Scientist: The target is a DUF4913 domain-containing protein from Pseudonocardiaceae, with this sequence: MTPNPPPIPSPSSGEEGWSGPVAGLARLVDGLRRDVDPLTSLPTRVEELAEVLARLSGTVASIANRRNAGPAPSWLLAPEDPENTTTLLDQLGGWLQAIYLRYPDGAAALSDCWLWHPDVVEELVWLMHAWSAAYQGPAASVALAGDWHDRQRPGVVRRIRQAVGSCSRDRHRDRPGRPPLHAGCPDLPGADQLADIAGWWATARDTTPPEPAHTAAEGAWT

The starting minibinder is: SPYRPYFDRYIERNGPAGAYLLFKTSMLLQDARPREAYDLLESVARLIVLLGADLDDARGVIRYFSDMFGVPLSEEFFDRHFPRR

Predicted starting complex, target first:
Amino acid sequence: MTPNPPPIPSPSSGEEGWSGPVAGLARLVDGLRRDVDPLTSLPTRVEELAEVLARLSGTVASIANRRNAGPAPSWLLAPEDPENTTTLLDQLGGWLQAIYLRYPDGAAALSDCWLWHPDVVEELVWLMHAWSAAYQGPAASVALAGDWHDRQRPGVVRRIRQAVGSCSRDRHRDRPGRPPLHAGCPDLPGADQLADIAGWWATARDTTPPEPAHTAAEGAWT
Amino acid sequence: SPYRPYFDRYIERNGPAGAYLLFKTSMLLQDARPREAYDLLESVARLIVLLGADLDDARGVIRYFSDMFGVPLSEEFFDRHFPRR
């Protein structure tokens, strides 16, 4: 008896009540049966998938219609609670991996230190929401998506390149040509004259204002 | 969250489509009412299992969302959608 010894554990190779050709045929039939058996559940699985997608579509539509009525979110003004912060960054990270980083211009401009740049995070949060509005909001359209592709994404990429330059996690503190980052609130240029000029504009909007007062010659700035 | 590694692993194993699903789920949960949040997570749980996700990964991702968004899910929910081998 010289059966074709299969690597597949299907027919018993120890039984010798078969001739060689009959044993070969039995193994072939058993192989075909195993290939077909998973297909018998396909109609039920398709019905389950259709039901799940229908329920999901309804839930998504209910939530999405309310979401586009809200104000634009801001990373710079986001609450500082750890769970909200983590949730927001997880949302952004997922979108970056699914959408933004699939465009070569976006991927090439995003340094591995981007999370350390609040201005970069702000730009990407905005671009994510602009994408959602263009593709999935109640006013979604090919025209809005076109603006996202032709203007908004390239603009964000350009501003990120300017903000980051050659910065990386390994060289974040040593970026050439970047001024040192200030902790806290930046100074408002001209703030020492704000009250005086506001008083002028309140009463004399259509006239030439007084000359600005000169600034202090130098200070502790340097 | 102790479930964050399952979130990361799901993305690693399921690529851009997986990352997109988690991104959309997170955004929708942010604005969902309590009943909508439950319905969303139940639909997502059923979907990712039907799509062939690893059951431990799927369970961990749904626990992550339950934990991070305060959506109460019972152990019966997890047993029903993610049965043990």

Colleague: Every structure and outcome here is a computer prediction, with nothing measured at the bench.

Scientist: With the starting binder as the reference, what does the replacement M27K do?

Colleague: The prediction is essentially unchanged, so the reference stays. Binder Met27 rests against target Gln91 and His129, whereas lysine finds no lasting partner. Those methionine contacts apparently contribute little.

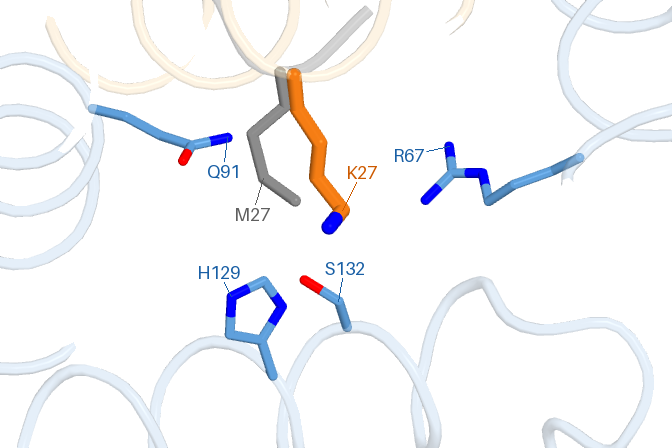
M27K is shown with the old side chain in gray, the new one in orange, and target Arg67, Gln91, His129 and Ser132 in blue. Here and below, any dashes link polar atoms that lie close in one sampled model; the discussion ignores those that don't recur across predictions.

Scientist: What about L50I, in the binder's third helix?

Colleague: It comes out level and is not kept. Leucine lies against target Glu48, Leu49 and Val52, and isoleucine retains the first two. A similarly sized hydrophobic side chain seems to serve about as well.

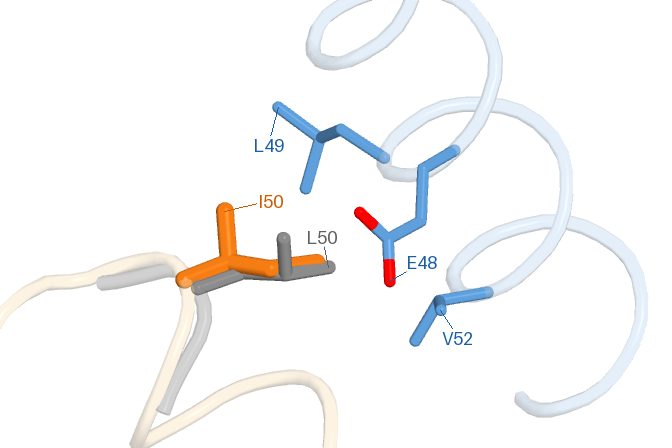
L50I is shown beside target Glu48, Leu49 and Val52.

Scientist: How does P16R/A32E fare?

Colleague: That step brings a large predicted loss. Binder Pro16, in the second helix, touches target Arg102, while binder Ala32, in the following loop, touches target Ile63. The variant cannot be placed reliably on the target, and this step alone cannot separate the two replacements.

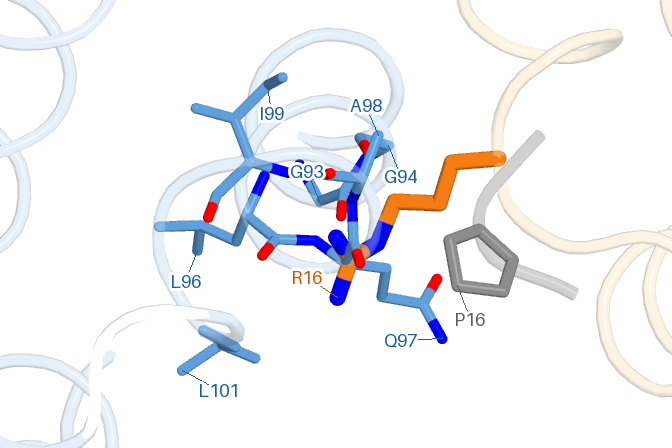
P16R is overlaid on the reference pose, near target residues including Gln97, Ala98 and Ile99.

Scientist: And E36T, in the third helix?

Colleague: The predicted loss is large. Binder Glu36 hydrogen-bonds to target Ser62, leans on Ile63 and forms a salt bridge with Arg66. With threonine, no dependable arrangement emerges, probably because a short, neutral side chain lacks the reach and charge for those interactions.

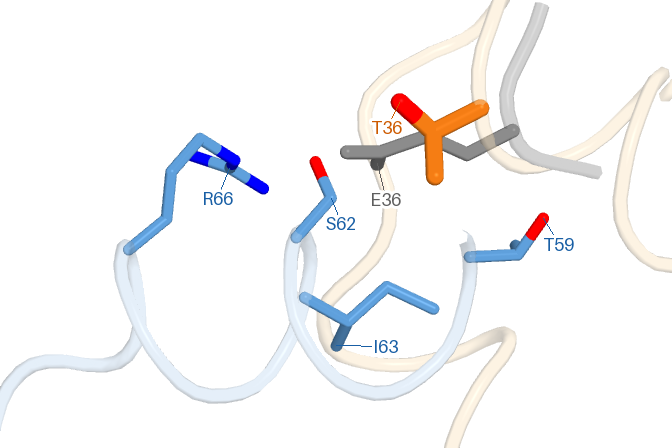
E36T appears with target Thr59, Ser62, Ile63 and Arg66.

Scientist: What happens with Q30E, in the second helix?

Colleague: Neither gain nor loss is predicted, so glutamine stays. Glutamate has nearly the same shape and preserves the hydrogen bond to target Gln91, which may explain the tolerance. Elsewhere, binder Tyr64 picks up packing against target Asp90.

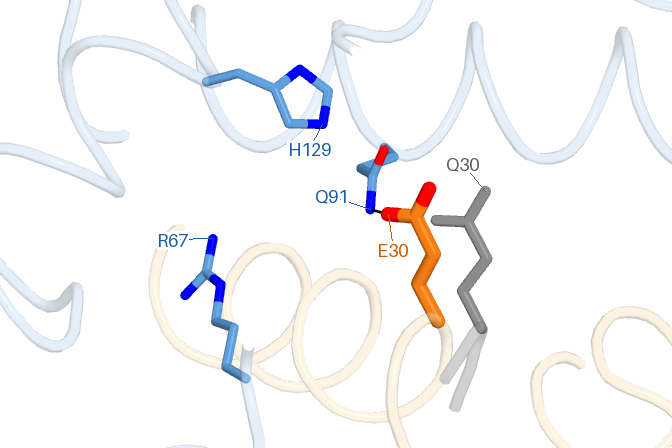
Target Arg67, Gln91 and His129 are drawn around Q30E.

Scientist: What does A32E do by itself?

Colleague: It produces a large predicted loss. Alanine sits against target Ile63, but the glutamate variant has no trustworthy placement. A larger, charged group probably suits that hydrophobic neighbor poorly. This could account for the earlier paired result, though the effect of P16R alone remains unknown.

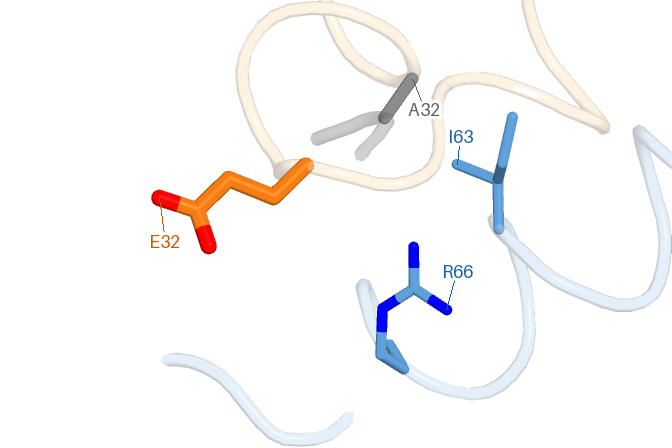
A32E is laid onto the reference pose beside target Ile63 and Arg66.

Scientist: Back at binder position 30, what about Q30Y?

Colleague: A large loss is predicted. Glutamine hydrogen-bonds to target Gln91, while tyrosine leaves the binder's position uncertain. Since glutamate is tolerated, the likely difficulty is fitting a bulky ring where a slender polar side chain sits.

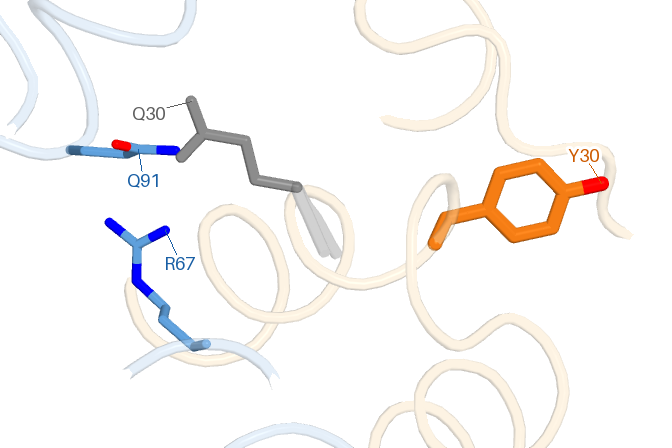
Q30Y is superimposed on the reference pose with target Arg67 and Gln91.

Scientist: How does R4L/I11R, in the first helix, turn out?

Colleague: The pair gives a large predicted loss, and the starting binder remains the reference. Binder Arg4 forms a salt bridge with target Asp90, and binder Ile11 only grazes target Gln97. Leucine cannot make that bridge, but with two replacements and no reliable complex, neither can be singled out.

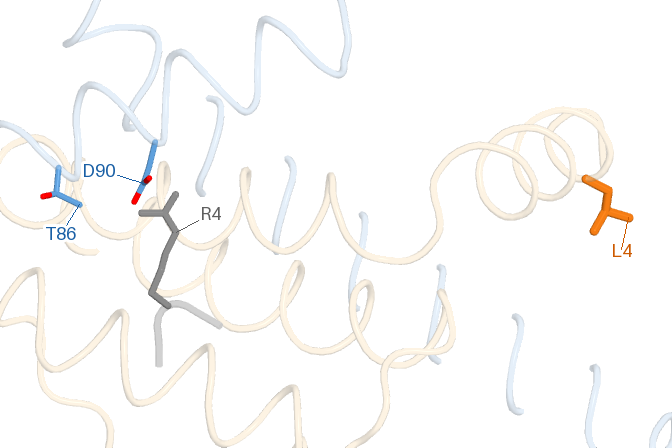
R4L is overlaid on the reference pose near target Thr86 and Asp90.

Scientist: What comes of M68R, in the fourth helix?

Colleague: It is a predicted gain, and the variant becomes the reference. Methionine touches target Glu83 and Thr86, while arginine keeps only the Thr86 contact. Positive charge near the acidic Glu83 may help, although no steady salt bridge appears at this step.

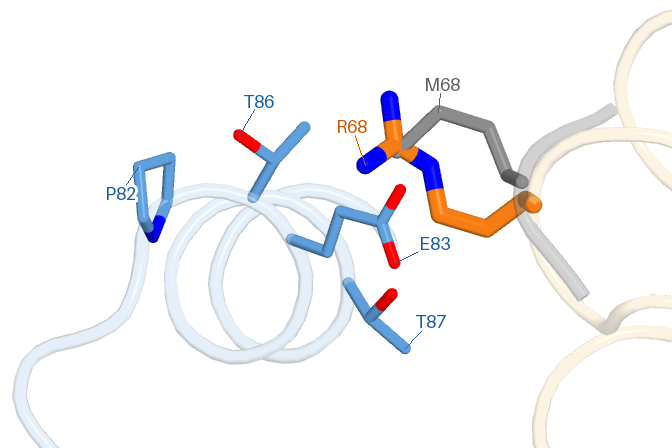
M68R is shown with target Pro82, Glu83, Thr86 and Thr87.

Scientist: And F7Y, in the first helix?

Colleague: That brings a predicted gain and joins M68R in the reference. Just before this step, binder Phe7 has no persistent target contact, and tyrosine merely brushes target Asp90. Its hydroxyl may suit those polar surroundings, but so faint a contact explains little.

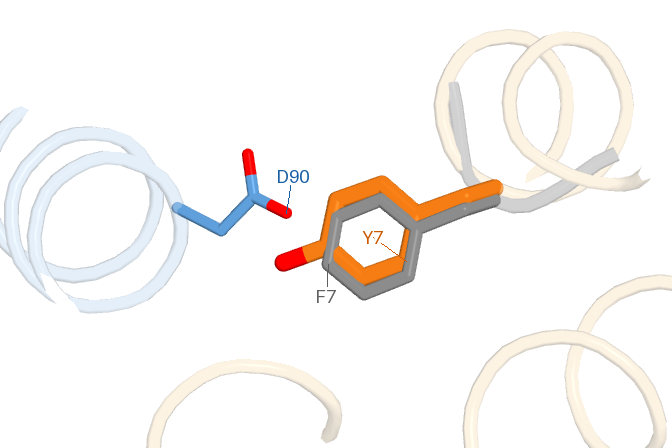
F7Y is drawn beside target Asp90.

Scientist: What does E36S do?

Colleague: It causes a large predicted loss, so glutamate stays. Binder Glu36 engages target Ser62, Ile63 and Arg66, whereas the serine variant cannot be positioned with confidence. Serine and threonine both offer a hydroxyl, which appears to be no substitute for glutamate's length and negative charge.

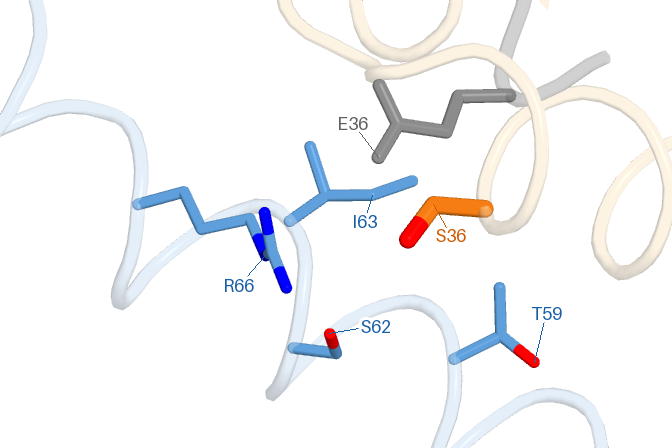
Target Thr59, Ser62, Ile63 and Arg66 are drawn around E36S.

Scientist: How about K24N, in the second helix?

Colleague: The result is a predicted loss, and it is dropped. Both lysine and asparagine hydrogen-bond to target Gln136, so the contacts do not explain the difference. Lysine's length or charge may matter.

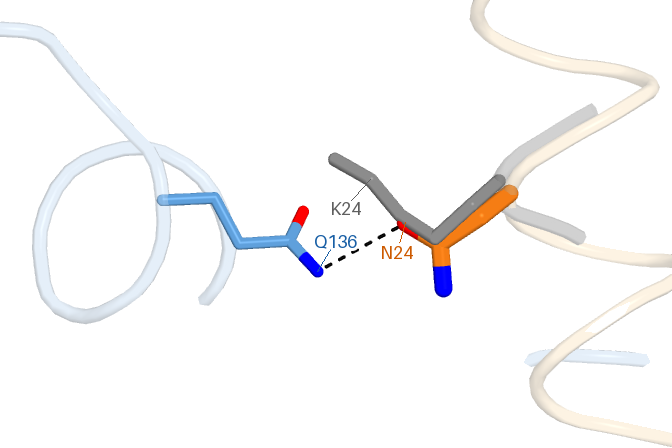
K24N appears next to target Gln136.

Scientist: What is the effect of P16L?

Colleague: A loss is predicted, so proline stays. Leucine still meets target Arg102, but binder Ser26 loses a hydrogen bond to target Gln91. Proline's constrained backbone may help set how the second helix lies along the target.

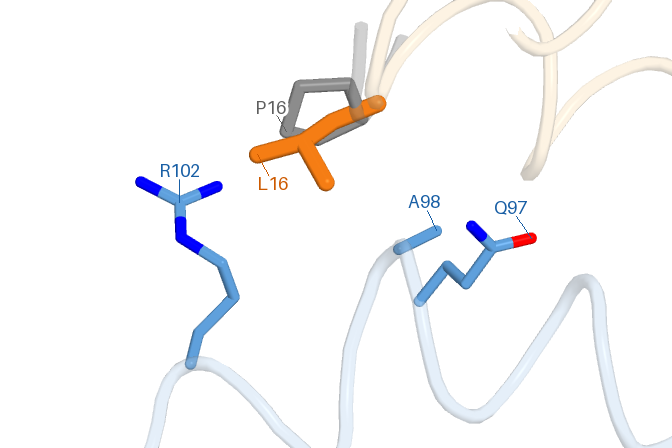
P16L is shown with target Gln97, Ala98 and Arg102.

Scientist: Further along that helix, what about L28N?

Colleague: This step yields a predicted gain and is carried into the reference. Leucine lies against target Val60 and Ile63. Asparagine keeps the Val60 contact, gives up Ile63 and adds a hydrogen bond to target Arg67. Its amide oxygen can accept a hydrogen bond, which plausibly outweighs the lost hydrophobic contact.

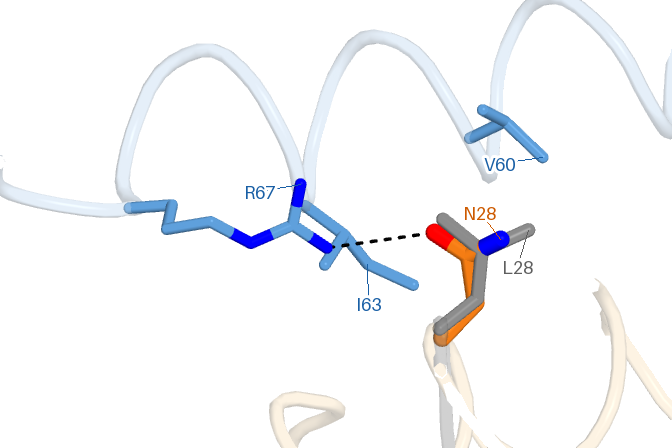
L28N is drawn with target Val60, Ile63 and Arg67.

Scientist: And F23H, in the same helix?

Colleague: It gives a predicted loss and is set aside. Binder Phe23 nestles among target Gln91, Gly94, Trp95 and Met128, while histidine retains only Gly94. Binder Gln30 gains contact with target Thr87, but binder Pro16 leaves target Arg102, and binder Tyr20 and Ser26 lose hydrogen bonds to target Gln136 and Gln91, respectively. The smaller, more polar ring probably fills this site poorly and unsettles the helix.

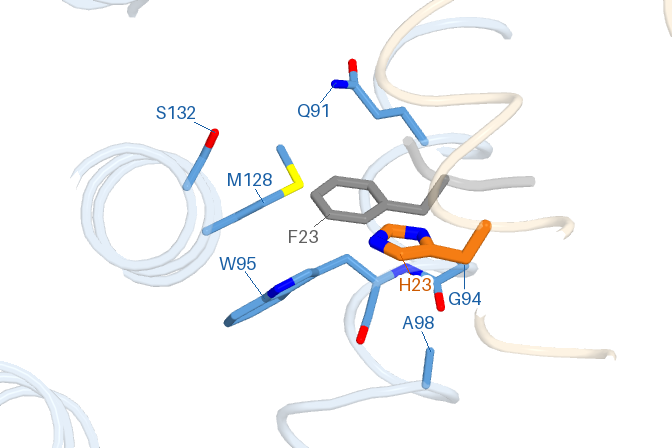
F23H appears among target Gln91, Gly94, Trp95, Ala98, Met128 and Ser132.

Scientist: What happens with D39Y, in the third helix?

Colleague: There is a large predicted loss, leaving the reference as it is. Binder Asp39 only skims target Arg55 and Thr59, yet tyrosine gives no reliable complex. Added bulk or the removal of negative charge near that arginine could be responsible, but the contacts cannot settle it.

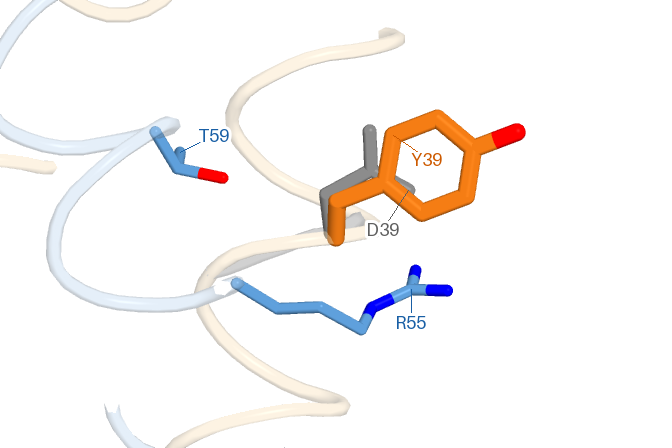
D39Y is laid onto the reference pose near target Arg55 and Thr59.

Scientist: How does D8N/E12K, in the first helix, fare?

Colleague: Together they make a predicted gain, and both enter the reference. Neither position holds a target contact before or after, so no direct interaction explains it. The binder becomes more positive, which might favor longer-range attraction to acidic parts of the target, but neither replacement can be credited alone.

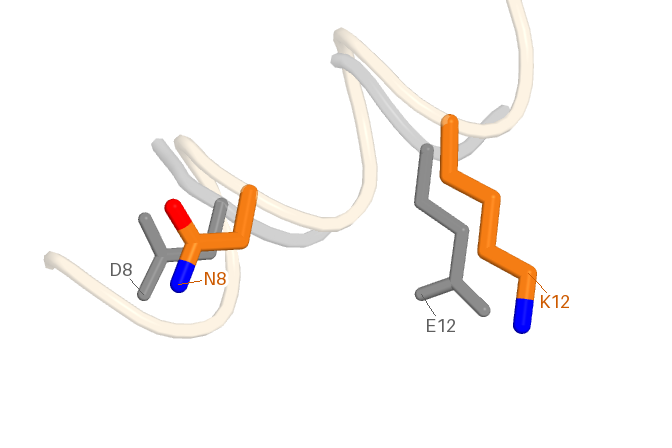
D8N/E12K is shown with no target residue close enough to draw.

Scientist: Which design is best overall?

Colleague: The one carrying F7Y/D8N/E12K/L28N/M68R, a large predicted gain over the start, with a confidently modelled interface. Its sequence is: SPYRPYYNRYIKRNGPAGAYLLFKTSMNLQDARPREAYDLLESVARLIVLLGADLDDARGVIRYFSDRFGVPLSEEFFDRHFPRR

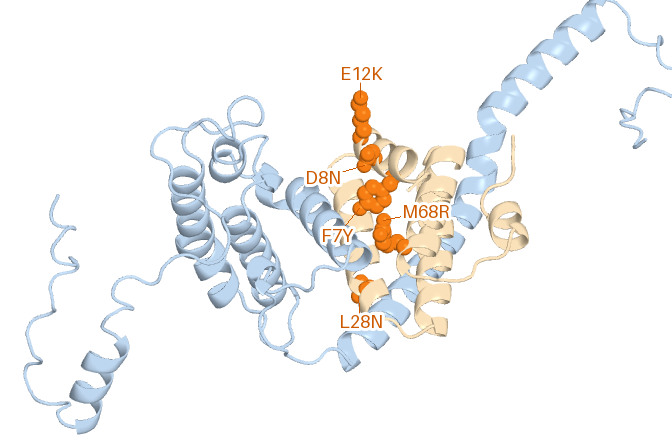
The whole final complex shows the target in pale blue, the binder in pale orange and the F7Y/D8N/E12K/L28N/M68R side chains as orange spheres.

Scientist: So what does this target want from a binder?

Colleague: In the binder's second helix, the predictions favor a hydrophobic aromatic ring at 23, against target Trp95 and Met128, along with proline at 16 and lysine at 24. They also favor asparagine at 28 for target Arg67, and a slender polar side chain at 30 for target Gln91. Around target Ile63 and Arg66, they prefer a small alanine at binder position 32 and a long, acidic glutamate at 36.

Positive charge is favored at binder position 68, where arginine forms a salt bridge with target Glu83 in the final model. The first helix does better with tyrosine at 7 and the Asn8 and Lys12 pair, while leucine or isoleucine serves at 50. Binder Arg4, Tyr20, Asp31 and Arg46 also support the modelled interface, though none is replaced alone.

The predictions argue against short, neutral side chains at binder position 36, glutamate at 32, tyrosine at 30 or 39, and R4L/I11R. Less severely, they disfavor leucine at 16, histidine at 23 and asparagine at 24.